# Shaping a minibinder against (S)-2-haloacid dehalogenase

A tryptophan set between prolines marks the binding site on (S)-2-haloacid dehalogenase from Actinomycetes. The site also takes in a second proline-containing loop and an acidic stretch near the C-terminus. The binder is a helical protein of 80 residues.

Target sequence: MDIEVLVFDVLGTLVDEPAGIRAGIRKFAPSLAAAEVEELLSVWQKHVEQEQVRIVAGERPYVASDVIDREAAQAVADAAGTGDAAELALAARRLPPWPDTVDGLARLGERFPLAGLSNASRTVLLDLCANAGLRWHTVLSAEDARTYKPAPDVYRLAIDVAGRAPERLLMVAAHAWDLRGAREAGFRTAYVSRPVGDPPGPADRFDFHACGLADLADQLEHGRD

Starting binder: MKEEYIKELFEEAKKDLDEIKDIDDPKEFRKEFNKVAKKMYAIYEQETDEDILGGILGILGYMYPYASKRLREIRKRKAQ

Modelled complex:
């Protein structure tokens, strides 16, 4: 079966999320040493991960990612003993694209409809896509399913919008856990390597492996390696 | 100077890419390239100066098209 639609994970895959949050922490507390910035980044990341897991498990009622971002920013402010958590929370909207993101999406969009599918809330997605220059034919938020990846209802959003069998959709991500969720929903899968992310383990069976978006585009044109 | 440091990082990246250029297996080439890219990114993670950060992003922006070109060359040899 031919791939007809590309569905992109956004955070980490197209934008460097750790770099953006780190930059926000540096502005929030400019006197901190690099090691302290890394500790606070970990506070932010752990909070976001924990709360999204709790929501997927039904242990917490759904709240959108902008609420969780405000909570993560407050946890950072509390740990640092200072600063304006409200402004820090907005760092999640100012995430730099990877060097190949904008051109890679433009090239892939010449051949395929491009959809984004992200755990970021609708509001966060609007701002982060504008900030990073991400250009889509459509972009979808897990907020519409009122849960988070890897809950199946999130992947169903993309299937419904595409109006095709899931085997004609290619999930593109830097995170093996996301690709596993998509594969379980019937998507074909492409791992794109980033310096951050969740690389495939030995048991993972993804359809494409690429070191960047140009490499993925080449494989889609000429056959996978 | 910032410009000299960025030039040194770029020469280091080109040297690292040169050391992997002759790998003929696409999977092995991707594995080694990912290590080289991650090495440059680790320097980026520790840096705070905006001009040097921009320079490192420029270096990464050179490295990814280089890798794509090498993978295309590997494919052509295997098809012959």
């Amino acid at each position: 079966m031919d791939i007809e639609v590309l569905v992109f994970d956004v955070l980490g895959t197209l934008v460097d999320e750790p770099a953006g949050i780190r930059a926000g922490i540096r502005k929030f507390a400019p006197s901190l040493a690099a090691a302290e910035v890394e500790e606070l980044l970990s506070v932010w990341q752990k909070h976001v991960e924990q709360e999204q897991v709790r929501i997927v498990a039904g242990e917490r009622p759904y709240v959108a990612s902008d609420v969780i971002d405000r909570e993560a920013a407050q946890a950072v402010a509390d740990a640092a003993g200072t600063g304006d958590a409200a402004e820090l929370a907005l760092a999640a909207r100012r995430l730099p694209p990877w060097p190949d993101t904008v051109d890679g999406l433009a090239r892939l969009g010449e051949r395929f409809p491009l959809a984004g599918l992200s755990n970021a809330s609708r509001t966060v997605l609007l701002d982060l896509c504008a900030n990073a220059g991400l250009r889509w034919h459509t972009v979808l938020s897990a907020e519409d399913a009122r849960t988070y990846k890897p809950a199946p209802d999130v992947y169903r959003l993309a299937i419904d919008v595409a109006g095709r069998a899931p085997e004609r959709l290619l999930m593109v991500a830097a995170h093996a856990w996301d690709l596993r969720g998509a594969r379980e929903a019937g998507f074909r899968t492409a791992y794109v390597s980033r310096p951050v992310g969740d690389p495939p383990g030995p048991a993972d069976r993804f359809d494409f492996h690429a070191c960047g978006l140009a490499d993925l585009a080449d494989q889609l044109e000429h056959g996978r390696d | 100077m910032k410009e000299e440091y960025i030039k040194e990082l770029f020469e280091e990246a080109k040297k690292d890419l040169d050391e992997i250029k002759d790998i003929d297996d696409p999977k092995e080439f991707r594995k080694e390239f990912n290590k080289v890219a991650k090495k440059m990114y680790a320097i980026y993670e520790q840096e705070t100066d905006e001009d040097i950060l921009g320079g490192i992003l420029g270096i990464l922006g050179y490295m990814y098209p280089y890798a794509s070109k090498r993978l295309r060359e590997i494919r052509k040899r295997k098809a012959q």

All structures and effects described here come from computation, and none from experiment. Each mutant is built on the best design so far, the incumbent, and compared with it. Residues belong to the binder unless marked as the target's.

## 1. E12L and E45T

The predicted effect of E12L with E45T is an increase in binding. Position 12, in helix 1, has no lasting target contact either way. In helix 2, T45 still touches target R22 but gives up the glutamate's salt bridge to it, while K38 gains contact with target P195. The contacts do not clearly explain the gain. Both changes are kept.

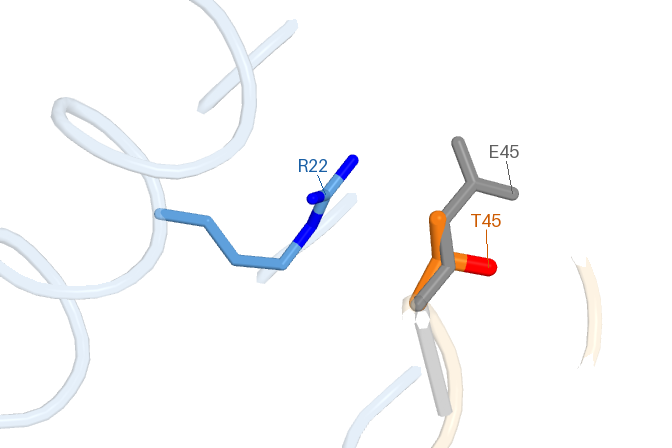
E45T beside target R22, with the old side chain gray, the new one orange and target residues blue. Throughout, dashed lines are the polar contacts of just the one model drawn; some don't hold up in repeat predictions, and the text doesn't count them.

## 2. K38R and Y44L

In short, K38R with Y44L gives far worse predicted binding. In helix 2, K38 rests on target P195 and Y44 grazes target D16 and A19. The mutant has no reliable modelled placement, so neither change can be singled out. The incumbent stays.

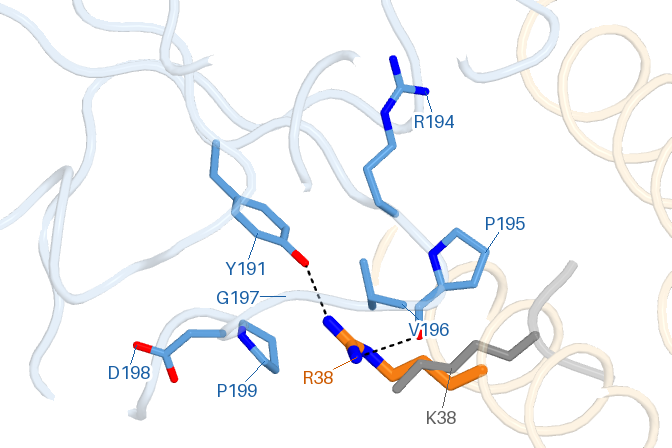
K38R near target R194, P195 and V196.

## 3. Y41L, E47M and R75E

The Y41L, E47M, R75E mutant is predicted to engage the target far less strongly than the incumbent, and is dropped. Its position is uncertain. Leucine cannot make Y41's hydrogen bond to target D16, and glutamate should be repelled by target D215, D218 and D225, which pair with R75 in helix 3. Loop residue E47 bonds to target R26 through its backbone, so its side chain may matter less.

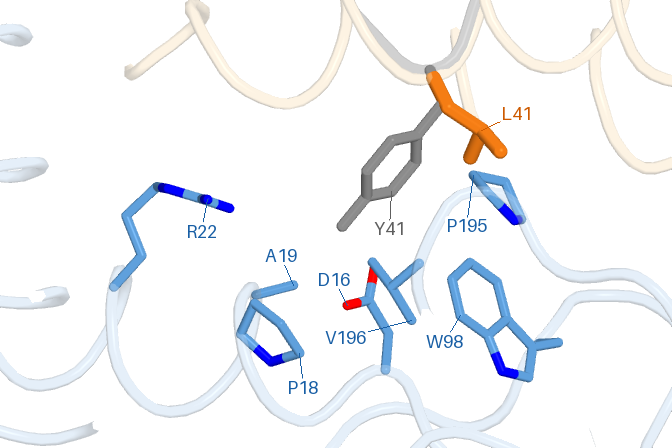
Y41L, overlaid on the earlier design's pose, near target D16, W98, P195 and V196.

## 4. R30W and T45V

With R30W and T45V, the binder is expected to bind far less tightly, and no dependable pose emerges. R30, in helix 2, forms salt bridges with target D215 and D225 that tryptophan cannot make. That seems a likelier cause than the similarly sized valine beside target R22. Neither change is kept.

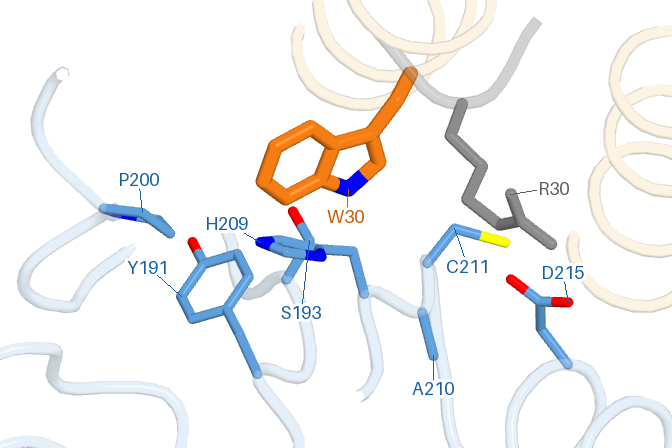
R30W near target H209, A210, C211 and D215.

## 5. R30K, F33I and E47D

R30K, F33I and E47D together have about no effect on predicted binding. K30 keeps the salt bridge to target D225 and the hydrogen bond to the target H209 backbone, but loses target D215. I33 touches target C211 as phenylalanine does, and D47 loses the backbone bond to target R26. Retained charge and hydrophobicity may explain the tolerance. The incumbent stays.

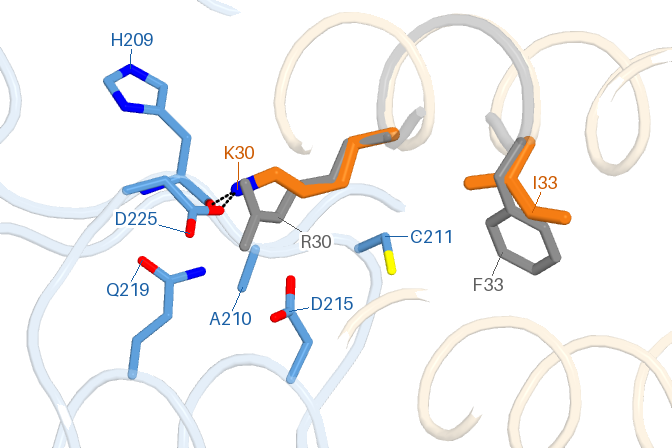
R30K and F33I near target H209, C211, D215 and D225.

## 6. T45Y, E50V and R72K

For T45Y, E50V and R72K, the prediction is worse binding. Y45 leaves target R22 and hydrogen-bonds to target D16, which Y41 loses, suggesting that the tyrosines compete. In helix 3, position 50 remains out of steady contact and K72 preserves the salt bridge to target D218. The mutant is discarded.

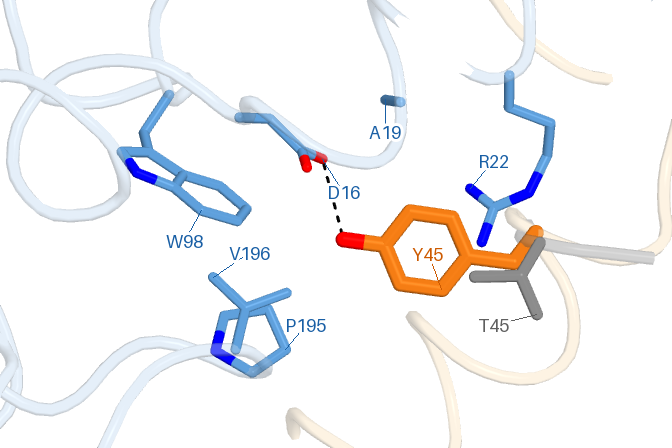
T45Y near target D16, R22 and W98.

## 7. N34Q and T45Y

The N34Q, T45Y mutant engages the target less strongly than the incumbent in the model. Q34, in helix 2, touches target S193 without asparagine's hydrogen bond. Y45 again takes target D16 from Y41, which also loses target V196. The repeat supports the inference that a large ring here displaces a useful neighbor. Neither change is kept.

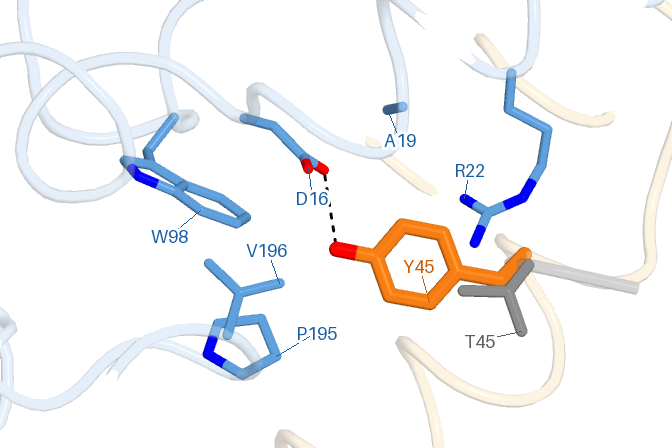
T45Y beside target D16, R22 and V196.

## 8. K38L, L53V and R75L

K38L, L53V and R75L are expected to make the binder hold far less tightly. The complex cannot be modelled with confidence. L53, in helix 3, only brushes target R26, so more plausible causes are removing K38 from target P195 and placing an uncharged leucine among R75's aspartate partners. The incumbent stays.

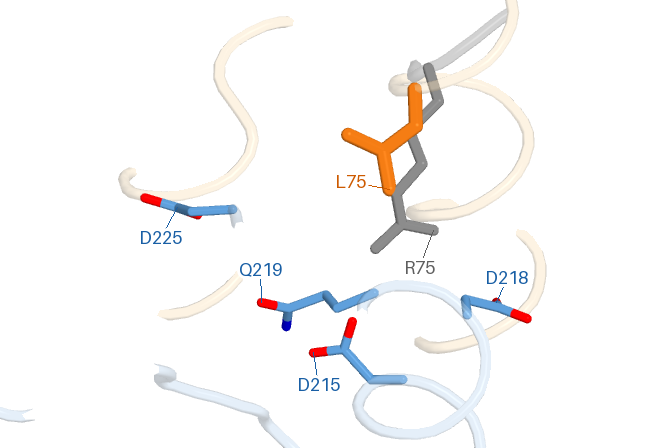
R75L near target D215, D218 and D225.

## 9. K38Y and R72Y

The computed effect of K38Y with R72Y is a large decrease in binding. Y38 retains target P195 and adds a hydrogen bond to the target R194 backbone. Y72 lies against target H222, forfeiting the salt bridge to target D218. The lost charge pair may outweigh the new contacts, though position 38 could also contribute. Both changes are dropped.

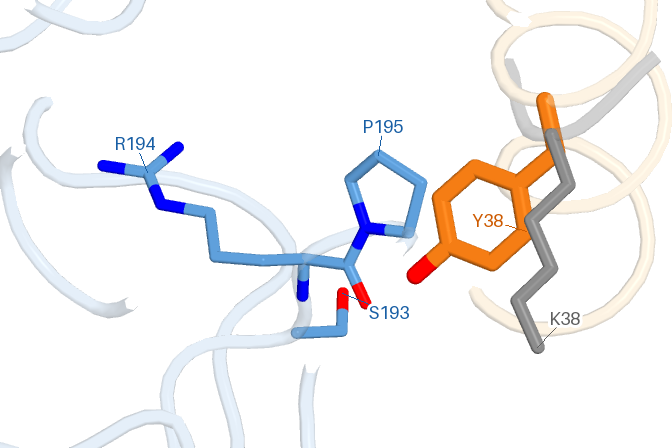
K38Y beside target S193, R194 and P195.

## 10. F33L and R75Q

In brief, F33L with R75Q means worse predicted binding. L33 still meets target C211, but neutral Q75 makes no lasting contact, and P26 and R30 also lose target D225. R75 therefore appears to help secure the target's acidic end. The incumbent stays.

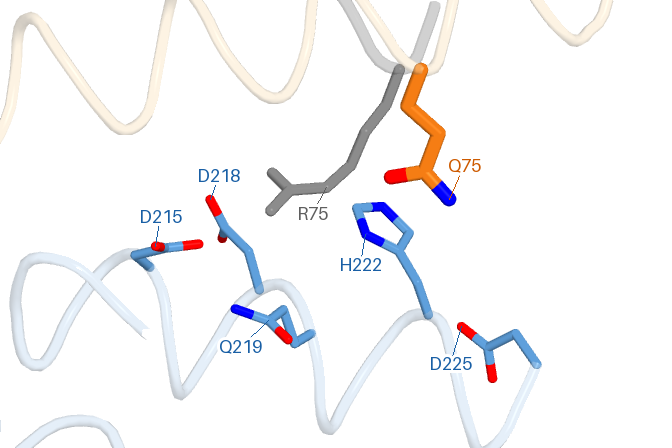
R75Q near target D215, D218 and D225.

## 11. F33L, Y41F and R75Y

The F33L, Y41F, R75Y mutant is predicted to engage the target far more weakly, and its placement is unresolved. F41 lacks the hydroxyl that bonds to target D16, and Y75 lacks arginine's charge. Either loss could matter more than the hydrophobic swap beside target C211. None is kept.

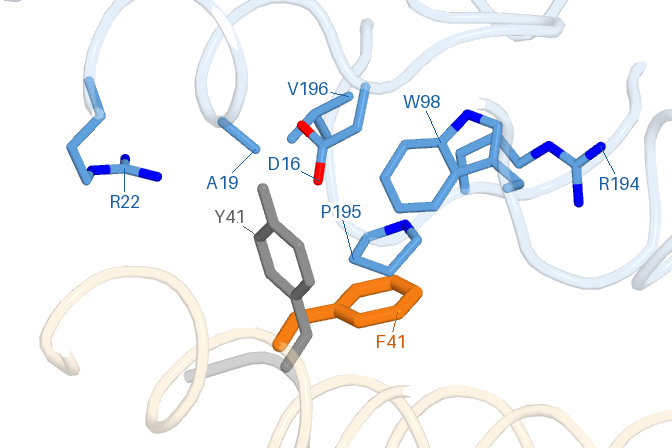
Y41F, overlaid on the earlier design's pose, near target D16, W98 and P195.

## 12. L57Y and S68A

With L57Y and S68A, both in helix 3, the binder is expected to bind more tightly. Where leucine only skims target P99, Y57 lies against target W98 and P99 and hydrogen-bonds to target D16. Tyrosine suits this mix of rings and a carboxylate. A68 settles against target A214, which serine scarcely reaches, and may share the credit. Both changes are carried forward.

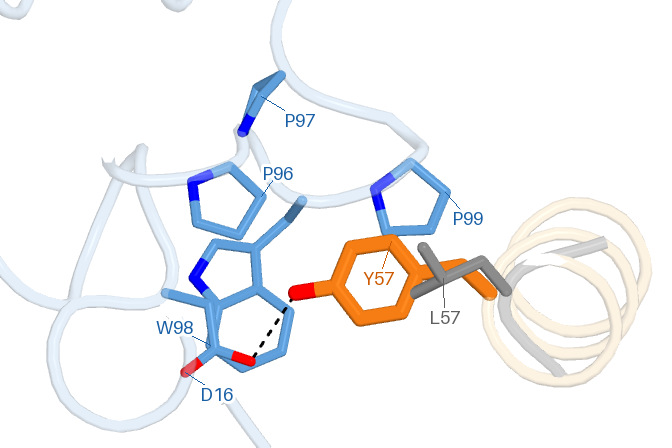
L57Y beside target D16, W98 and P99.

## 13. L71F and R75M

The predicted result of L71F with R75M is a large drop in binding. F71, in helix 3, keeps target D215 and adds target Q219. M75 loses the salt bridges, and Y57 loses its bond to target D16. A long side chain without positive charge again seems insufficient at position 75. The incumbent stays.

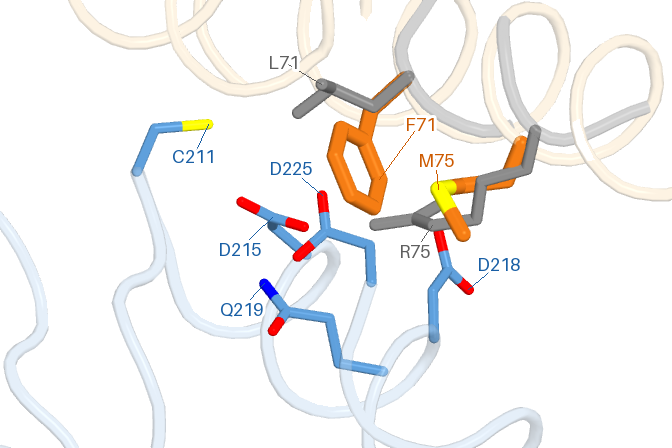
R75M and L71F near target D215, D218, Q219 and D225.

## 14. R30K and Y57D

Put briefly, R30K with Y57D gives far worse predicted binding. K30 behaves as in mutant 5, where it is tolerated, which points to Y57D. Aspartate gives up target W98 and D16, hardly reaches target P99, and brings negative charge toward an acidic surface. The mutant is discarded.

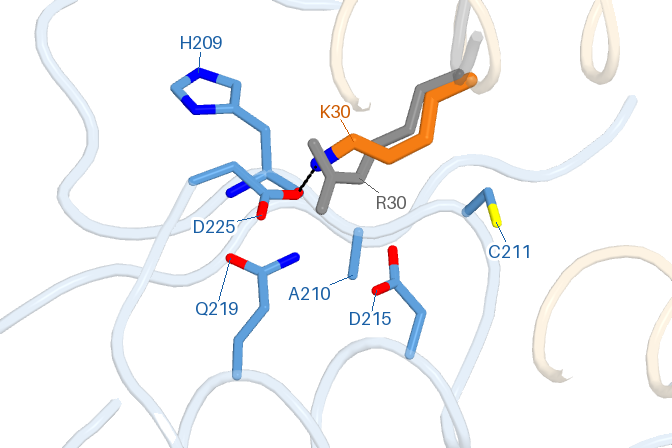
R30K near target H209, C211, D215 and D225.

## 15. N34D, A37Q and T45V

The N34D, A37Q, T45V mutant is predicted to engage the target more strongly than the incumbent. All three changes lie in helix 2. D34 keeps the hydrogen bond to target S193. Unlike alanine, Q37 reaches the target, bonding to S193 and lying along R194 and P195. V45 retains target R22 and adds target E38 and a backbone bond to target R26. These gains apparently outweigh R30's lost bonds to target H209 and D215. All three are kept.

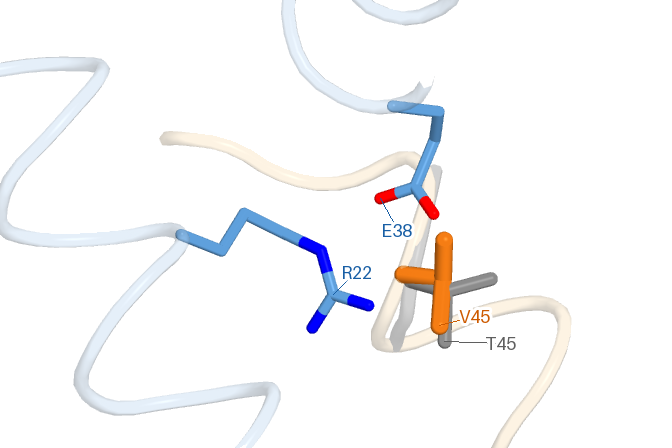
T45V beside target R22 and E38.

## 16. Q37W and Y41D

Q37W with Y41D is expected to bind far less tightly. W37 reaches target W98 and P195 but loses the bond to target S193. D41 puts a like charge beside target D16 and abandons target W98 and V196, a plausible source of the decline. The incumbent stays.

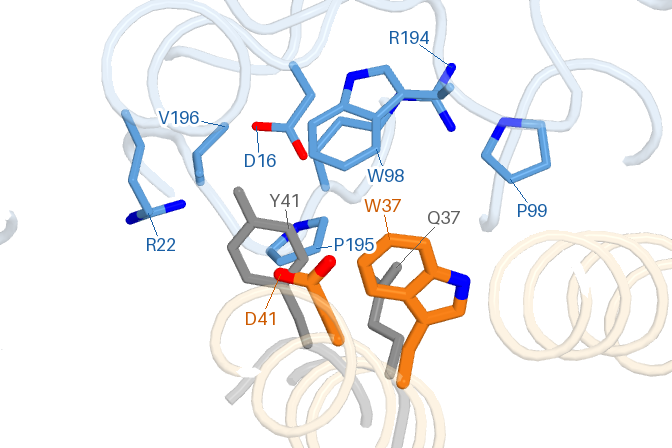
Y41D and Q37W near target D16, W98, P195 and V196.

## 17. V45W and Y64E

The computed effect of V45W with Y64E is a decrease in binding. W45 swings toward target D16, W98, P195 and V196, while Q37 loses its contacts. In helix 3, E64 gains a hydrogen bond to the target A214 backbone but leaves target P99 and sits close to negatively charged target D100. Crowding and repulsion may both contribute. Neither change is kept.

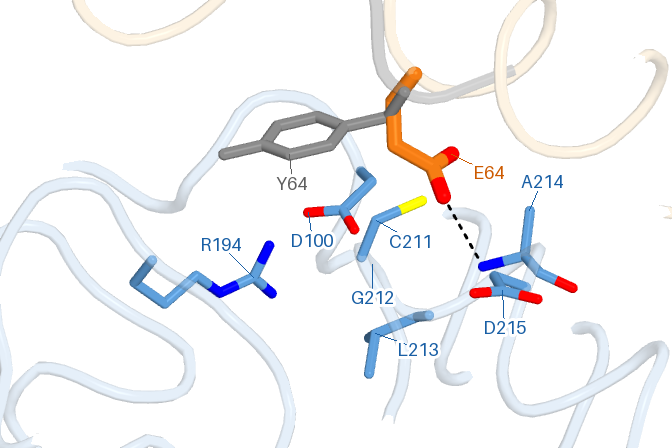
Y64E near target D100, G212 and A214.

## 18. D34L and L53N

In short, D34L with L53N leaves predicted binding about the same. L34 touches target S193 without a hydrogen bond, and N53 loses leucine's faint contact with target R26. Q37 loses its contacts while R30 regains target H209 and D215, so the shifts may cancel. The incumbent stays.

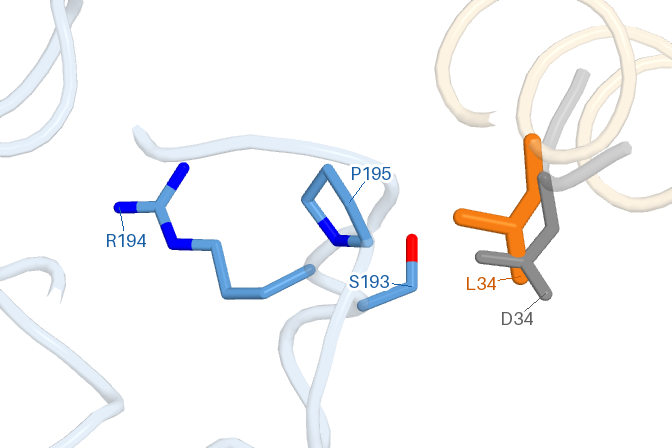
D34L beside target S193, R194 and P195.

## The best design

Mutant 15 is the overall best, with a confidently modelled interface and far better predicted binding than the start. It carries E12L, N34D, A37Q, E45V, L57Y and S68A.

Final binder: MKEEYIKELFELAKKDLDEIKDIDDPKEFRKEFDKVQKKMYAIYVQETDEDILGGIYGILGYMYPYAAKRLREIRKRKAQ

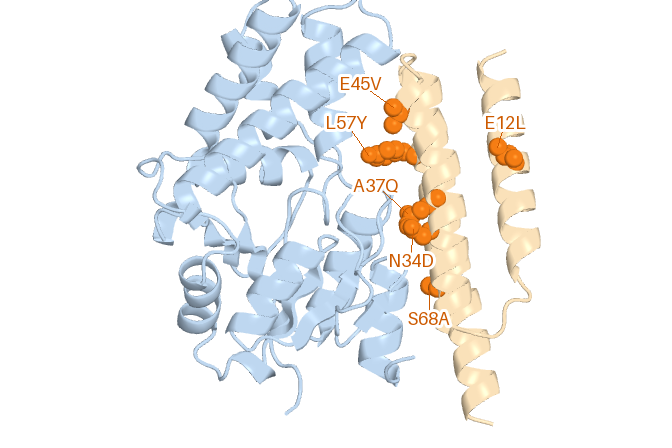
The final complex, with the target pale blue, the binder pale orange and side chains that differ from the start as orange spheres.

## What the target favors

Because every mutant combines changes, preferences at single positions are inferences. The predictions favor tyrosines at 41 and 57, with rings against target W98 and nearby prolines and hydroxyls toward target D16. They also favor positive charge at 30, 72 and 75, facing target D215, D218 and D225. Lysine appears tolerable at 30, whereas every mutant that replaces R75, Y41 or K38 fares worse.

Around this core, the models favor a compact valine or threonine at 45, a hydrophobic residue at 33, tyrosine at 64 and alanine at 68. Glutamine suits 37, although its contacts seem replaceable, and position 34 is flexible. The changes to avoid are large rings at 45, acidic side chains at 41, 57 or 64, and loss of the positive charges that meet the target's C-terminal aspartates.